Exploring an antibody interface on a DUF6894 protein

The starting design is an antibody Fv modelled against a DUF6894 domain-containing protein from Microvirga. Residues are numbered sequentially along each chain, heavy (HC) and light (LC).

Target: MPRFYFAIQGLSVTEELGQIDLPNRTAAHDEALKAARAYRAALSRENMDPAHFAVVFDQRHRVVEVISFREV

Starting design: VH: EVQLVESGGGLVQPGGSLRLSCAASGYDIGDFYLHWVRQAPGKGLEWVGMILAKLGVIRFNPNFKDRFTISADTSKNTAYLQMNSLRAEDTAVYYCATLTIPIGSFDYWGQGTLVTVSS VL: DIQMTQSPSSLSASVGDRVTITCKSSQSLKTLFNGRNALAWYQQKPGKAPKLLIYWASNLESGVPSRFSGSGSGTDFTLTISSLQPEDFATYYCQQTRLYPYTFGQGTKVEIK

This is the structural model for those sequences.
Amino acid sequence: MPRFYFAIQGLSVTEELGQIDLPNRTAAHDEALKAARAYRAALSRENMDPAHFAVVFDQRHRVVEVISFREV
Amino acid sequence: EVQLVESGGGLVQPGGSLRLSCAASGYDIGDFYLHWVRQAPGKGLEWVGMILAKLGVIRFNPNFKDRFTISADTSKNTAYLQMNSLRAEDTAVYYCATLTIPIGSFDYWGQGTLVTVSS
Amino acid sequence: DIQMTQSPSSLSASVGDRVTITCKSSQSLKTLFNGRNALAWYQQKPGKAPKLLIYWASNLESGVPSRFSGSGSGTDFTLTISSLQPEDFATYYCQQTRLYPYTFGQGTKVEIK
């Protein structure tokens, strides 16, 4: 199973969330949505800046998915 | 294999400008966080800023925000550090590197390029 | 900004010695989502770029000898070299990547006794 890596890109932080072996990019996108929702729920209301993104990297560390917090 | 090569350093007068390049090979520069780090002679490391070109994300150390800009040209696989209004204290070796997303073993540095700001 | 304080600023040691370097941050380096410590250790030899040794406070970078280890959490971190080798005489830096701007410790120079 391909490995995907996940991060949150914000204004004051880049936070690496971890890695998960998943069957394809569709599954990785779904995991990134879940991670974005969980991370957003941990932020205060003042910190919910639309400039936050969930970013997915493939096993060669290439950016393959990007999810704006506006889309969550 | 990822390689990073800095260029564009040299001697410049105070108040002058200089553009440094960081040419990448073995990987698309738009896909990873690229950082600039400097080291004054005999001193420690200082983070200058970073870019993730695919997202248009740029972050700076506040000490440099108004004088330095970071950009990338993904068609040339090259990142740039534009330095304006240079001062003697900007004299340093400037490195480009991948510092902040250790997703696996993904840490690469160039060999550095020396900038000397002197009259 | 998160300030990083290393100690000692220099030390002298012999081959085979156990060496300990500390790094203290002005605020917690624990990340929000999974509680990882956003702290790295680098080795730098004269005229060379820094080399990553340890990431997330305790994870050994690929190709780094197992005599290097990192420990600590929150604000207090330690780099240990269990048996110093001739190639380990260098300057060591800690770095936080918790918040922008990223910051380094002042460095610790490890010299031959």

The HC lies across the target's strands, with HC Tyr33 against Gln9, Thr14 and Phe57. The first LC binding loop follows the strand at target Glu15 to Leu17 and reaches the helix carrying Tyr39, while LC Tyr100 meets target Ser12 to Thr14.

All structures and binding outcomes here are computational predictions, presumably reasonable guesses but not measured results. Each mutant is compared with the parent, the best design so far, and its replacements are kept only if it does better.

With HC Pro102 to Asn, LC Thr31 to His and LC Leu32 to Trp, is binding tightened or loosened? Seemingly neither, as modelled. Trp32 extends leucine's helix contacts to target Leu43 and Met48 but loses the backbone hydrogen bond to Glu15. His31 still touches Glu15, and Asn102 reaches target Tyr5. Gains and losses may cancel.

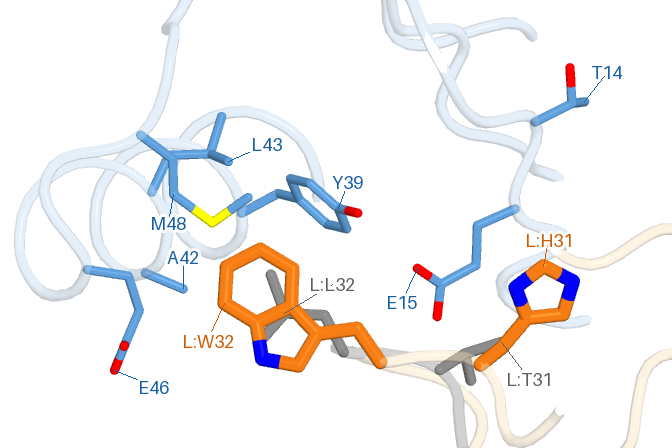
LC Leu32 to Trp and Thr31 to His near target Glu15, Tyr39 and Leu43, with old side chains gray, new ones orange and target residues blue. Only one of the repeated predictions is pictured each time, with dashes for its possible hydrogen bonds; the text counts only contacts that most of the models share.

Would HC Asp31 to Asn and LC Tyr100 to Asn disrupt binding? Yes, severely, the model predicts. Asn31 adds a hydrogen bond to the backbone of target Val63. Asn100 keeps the backbone pairing with target Ser12 but gives up tyrosine's contact with Val13 and hydrogen bond to Thr14. A small polar side chain may suit this spot poorly, though neither replacement is tested alone.

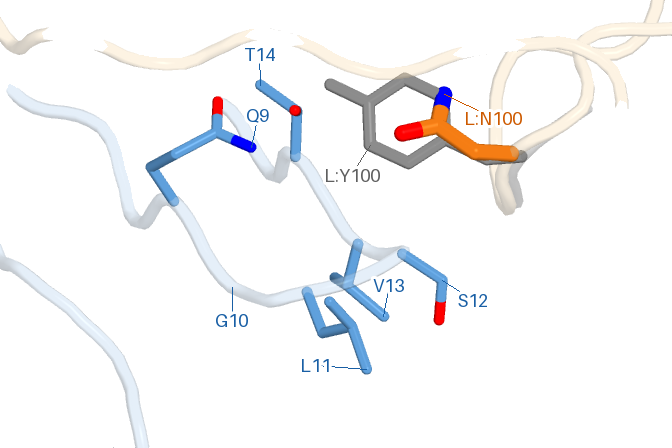
LC Tyr100 to Asn beside target Ser12, Val13 and Thr14.

Does combining HC Pro102 to Val with LC Tyr100 to Trp raise binding? It doesn't; predicted binding falls sharply. The model cannot place this mutant reliably, so there are no new contacts to read. Tryptophan might crowd the target loop around Ser12, or losing proline might unsettle the third HC loop.

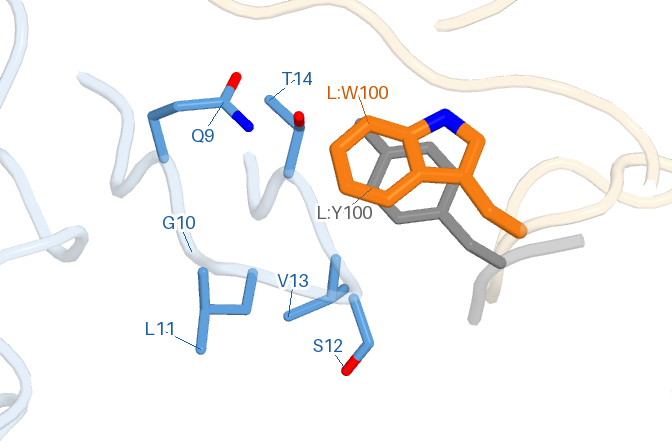
LC Tyr100 to Trp with target residues Gln9 to Thr14.

With HC Tyr27 to Ser and HC Tyr33 to Asn, is the hold tighter or looser? Looser, by the look of the prediction. Position 27 has no lasting target contact either way. Tyr33 lies against target Gln9, Thr14 and Phe57 and hydrogen-bonds to Gln9, whereas Asn33 only grazes Gln9 and Thr14. It is probably too short to replace the ring.

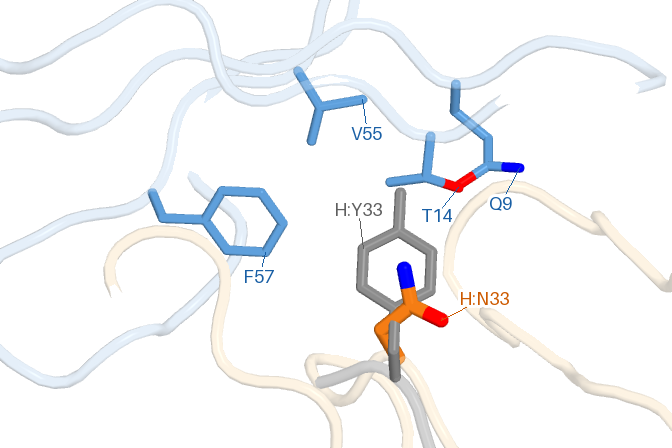
HC Tyr33 to Asn facing target Gln9, Thr14 and Phe57.

Would HC Ile103 to Lys, LC Gly35 to Lys and LC Tyr100 to Phe disrupt binding? No, computed binding looks undisturbed. Phe100 retains the contacts with target Ser12 and Val13, suggesting that tyrosine's hydroxyl bond to Thr14 is dispensable. Neither lysine settles on the target. Ile103's contacts with Glu16, Phe57 and His61 vanish, but HC Ile101 and Pro102 move onto the strands, perhaps compensating.

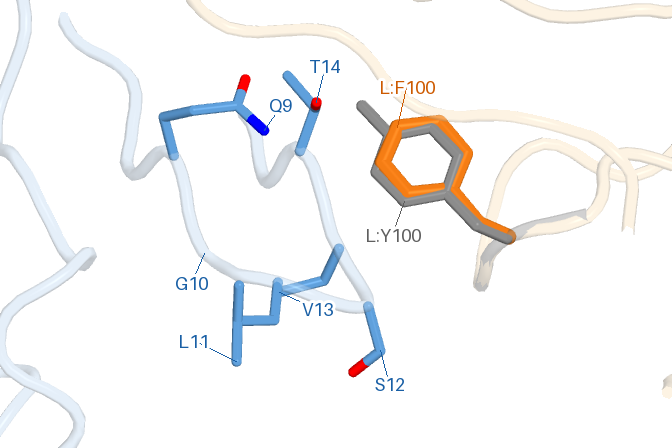
LC Tyr100 to Phe beside target Ser12, Val13 and Thr14.

Do HC Ile103 to Glu, LC Asn34 to Lys and LC Tyr100 to Met raise binding? They don't; predicted binding is flat. Glu103 leaves the target, and Lys34 trades a hydrogen bond to the target's Leu17 backbone for a backbone bond to Glu15 and packing on Leu17. Met100 keeps only Ser12, just as asparagine does, so contacts alone cannot explain their different fates. Methionine's longer, nonpolar side chain may matter.

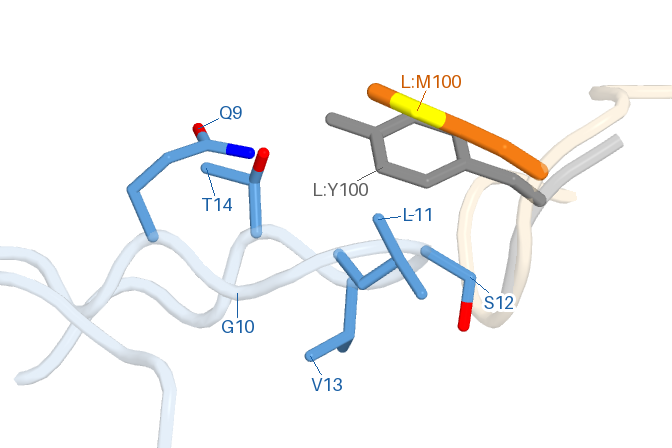
LC Tyr100 to Met beside target Leu11, Ser12 and Val13.

With HC Tyr27 to Met, HC Tyr33 to Val and LC Tyr102 to Leu, is binding tightened or loosened? Loosened, according to the model. Met27 stays clear of the target, Leu102 loses a faint touch on target Thr14, and Val33 keeps none of tyrosine's contacts. LC Tyr100 also loses its bond to Thr14. With polar and nonpolar substitutes both falling short, HC position 33 appears to need tyrosine's reach.

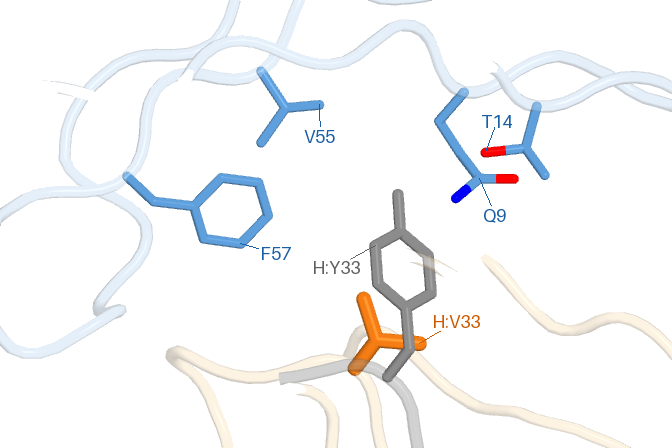
HC Tyr33 to Val facing target Gln9, Thr14 and Phe57.

Would HC Leu52 to Phe and LC Leu32 to Gly disrupt binding? Yes, it is predicted to weaken. Phe52 turns a glancing contact into packing on target Val55 and Val63. Gly32, however, loses both the helix contacts at Tyr39 and Ala42 and the backbone bond to Glu15. Uncovering that hydrophobic patch and making the loop more flexible probably outweigh the gain.

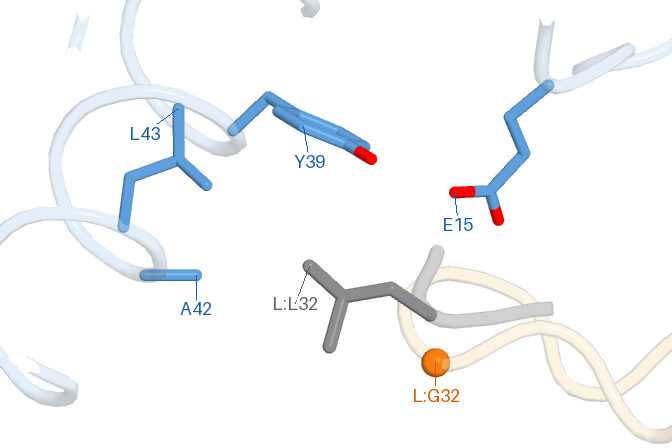
LC Leu32 to Gly near target Glu15, Tyr39 and Ala42.

Do LC Leu29 to Ile and LC Leu32 to Phe raise binding? They do in the prediction, and this mutant becomes the parent. Position 29 remains off the target. Phe32 shifts from target Tyr39 and Ala42 toward Met48 while keeping the Glu15 backbone bond that tryptophan loses. Nearby, LC Arg36 gains a salt bridge to target Glu16. The ring is the likelier contributor, although Ile29 could help shape the loop.

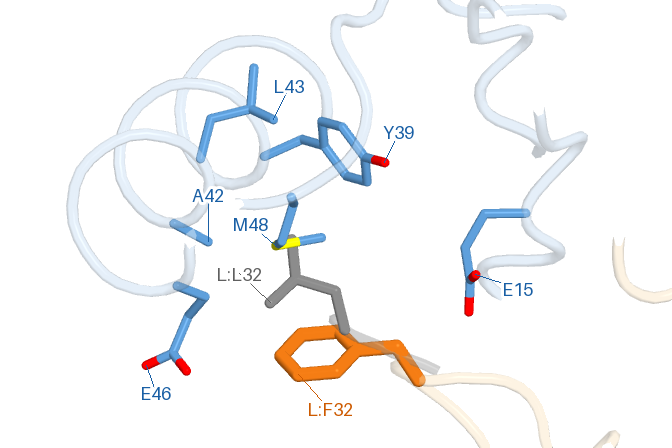
LC Leu32 to Phe near target Glu15, Tyr39 and Met48.

With HC Leu55 to Ile, HC Thr100 to Ser and LC Phe33 to Tyr, is the hold tighter or looser? Tighter, by the look of the model, so all three pass into the new parent. Tyr33 keeps phenylalanine's contacts with target Glu15, Leu17 and Tyr39 and adds Ala38. Ile55 stays on target Val66 but leaves Phe53. Ser100, like threonine, makes no stable contact, though neighbouring HC Ile101 and Pro102 now meet target Tyr5. LC Phe32 lies against Tyr39, Ala42 and Leu43 in this design. The credit cannot be divided among the replacements.

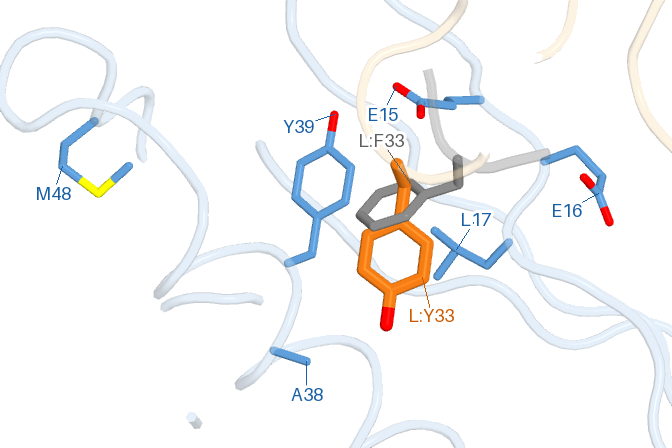
LC Phe33 to Tyr among target Leu17, Ala38 and Tyr39.

Would LC Phe32 to Leu and LC Asn34 to Leu disrupt binding? Yes, modelled binding drops. Leu32 keeps its backbone bond to target Glu15 but loses the helix. Leu34 rests against target Glu16 and Leu17, yet its side chain cannot replace asparagine's hydrogen bonds to that strand. Either loss could contribute.

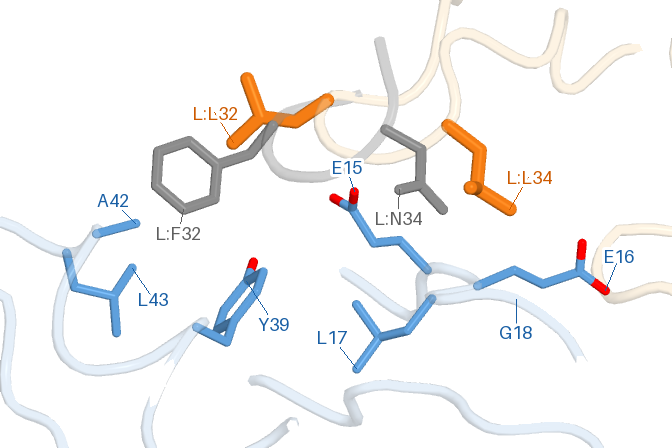
LC Phe32 to Leu and Asn34 to Leu near target Glu16, Leu17 and Tyr39.

Do HC Ser100 to Thr, LC Phe32 to Leu and LC Tyr33 to Phe raise binding? They don't; these reversions are expected to lower it greatly. Thr100 merely brushes target His61. Both LC residues keep their backbone bonds to Glu15, but Leu32 loses Ala42 and Leu43, and Phe33 loses Ala38. Thinner coverage of the helix is a plausible cause.

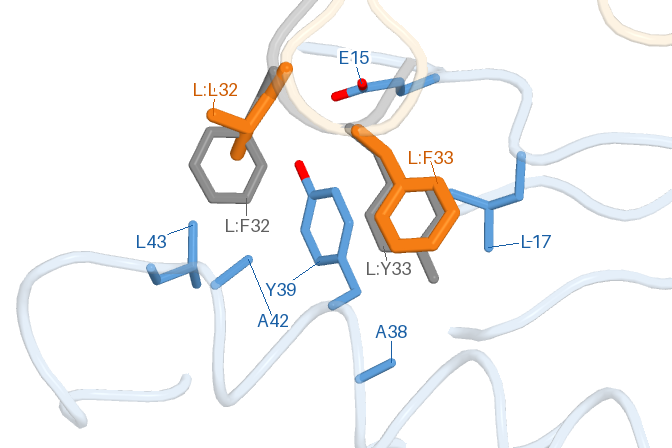
LC Tyr33 to Phe and Phe32 to Leu near target Ala38, Tyr39 and Leu43.

With HC Ile103 to Phe and LC Tyr33 to Ser, is binding tightened or loosened? Greatly loosened, the prediction suggests. Ser33 gains a hydrogen bond to target Glu15 but no longer covers Leu17 or Ala38. Phe103 moves from target Ala7, Thr14 and Glu16 to Tyr5, Phe57 and His61, apparently displacing HC Ile101. An exposed polar bond probably cannot repay a lost ring, though the HC rearrangement may also cost something.

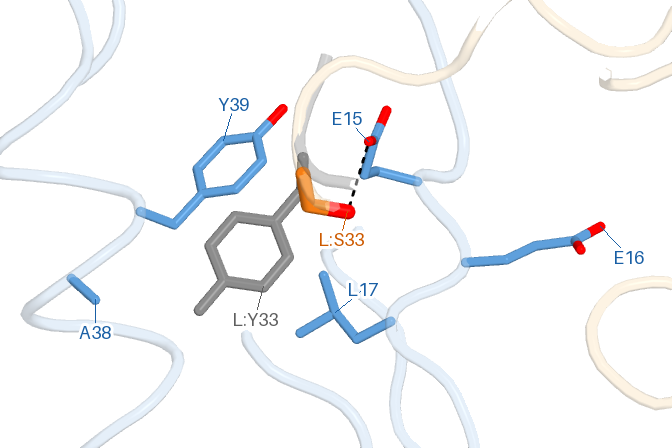
LC Tyr33 to Ser near target Glu15, Leu17 and Ala38.

Would HC Ile55 to Tyr, LC Arg36 to His and LC Leu99 to His disrupt binding? Yes, the computed loss is large. Tyr55 touches target Val63 as well as Val66, but neighbouring HC Lys54 loses its hydrogen bond to the Val63 backbone. His36, shorter than arginine and mostly uncharged, gives up the salt bridge to target Glu16. His99 swaps packing on Ser12 for a bond to its backbone and contact with Val13. The lost bond and bridge are plausible causes, but neither is isolated.

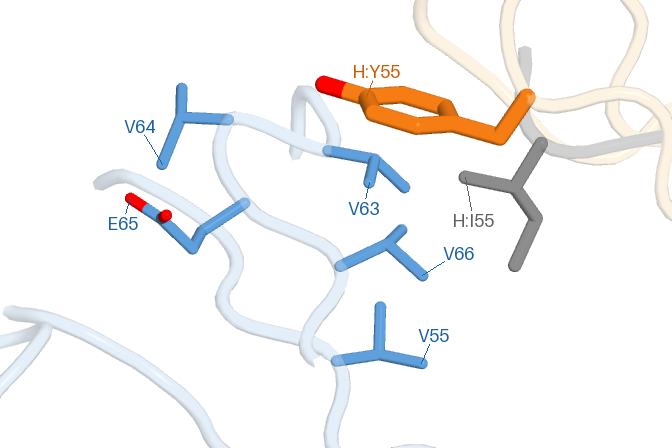
HC Ile55 to Tyr beside target Val63 and Val66.

Do LC Phe32 to Leu and LC Tyr100 to Trp raise binding? They don't; it is predicted to fall steeply. Leu32 holds target Tyr39 and Leu43 but loses Ala42. Trp100 keeps the Ser12 pairing but turns toward Leu11, abandoning Val13 and Thr14. Both mutants carrying this tryptophan fare badly, hinting that it is too bulky, though Leu32 may share the blame.

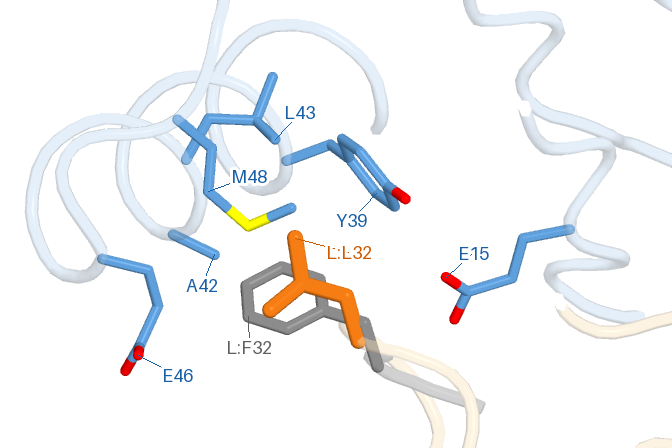
LC Phe32 to Leu near target Tyr39, Ala42 and Leu43.

Which design comes out best? It is the parent carrying HC Leu55 to Ile, HC Thr100 to Ser, LC Leu29 to Ile, LC Leu32 to Phe and LC Phe33 to Tyr. Its interface is confidently modelled, and its predicted binding is far better than the starting design's.

Final design: VH: EVQLVESGGGLVQPGGSLRLSCAASGYDIGDFYLHWVRQAPGKGLEWVGMILAKIGVIRFNPNFKDRFTISADTSKNTAYLQMNSLRAEDTAVYYCATLSIPIGSFDYWGQGTLVTVSS VL: DIQMTQSPSSLSASVGDRVTITCKSSQSIKTFYNGRNALAWYQQKPGKAPKLLIYWASNLESGVPSRFSGSGSGTDFTLTISSLQPEDFATYYCQQTRLYPYTFGQGTKVEIK

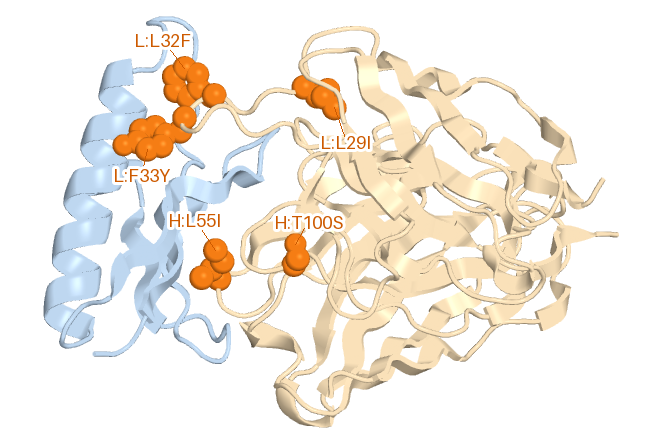
The whole final complex, with the target pale blue, the binder pale orange and side chains that differ from the start as orange spheres.

What does this target want from a binder? The predictions favor aromatic rings at LC positions 32 and 33, best as Phe and Tyr, covering the target's helix and Leu17 while their backbone bonds to Glu15. They favor Asn at LC 34 and Arg at LC 36 as polar partners for the strand at Glu16, and Tyr at HC 33 to span Gln9, Thr14 and Phe57. LC 100 pairs with the target's Ser12 backbone and seems to accept Tyr, Phe or Met, while HC 103 tolerates charged residues, at least in the starting design.

Since every mutant combines replacements, the warnings are inferences too. The predictions argue against small side chains at HC 33, LC 32 and LC 33, against Asn or Trp at LC 100, and against extra bulk at HC 55 that costs a neighbouring hydrogen bond.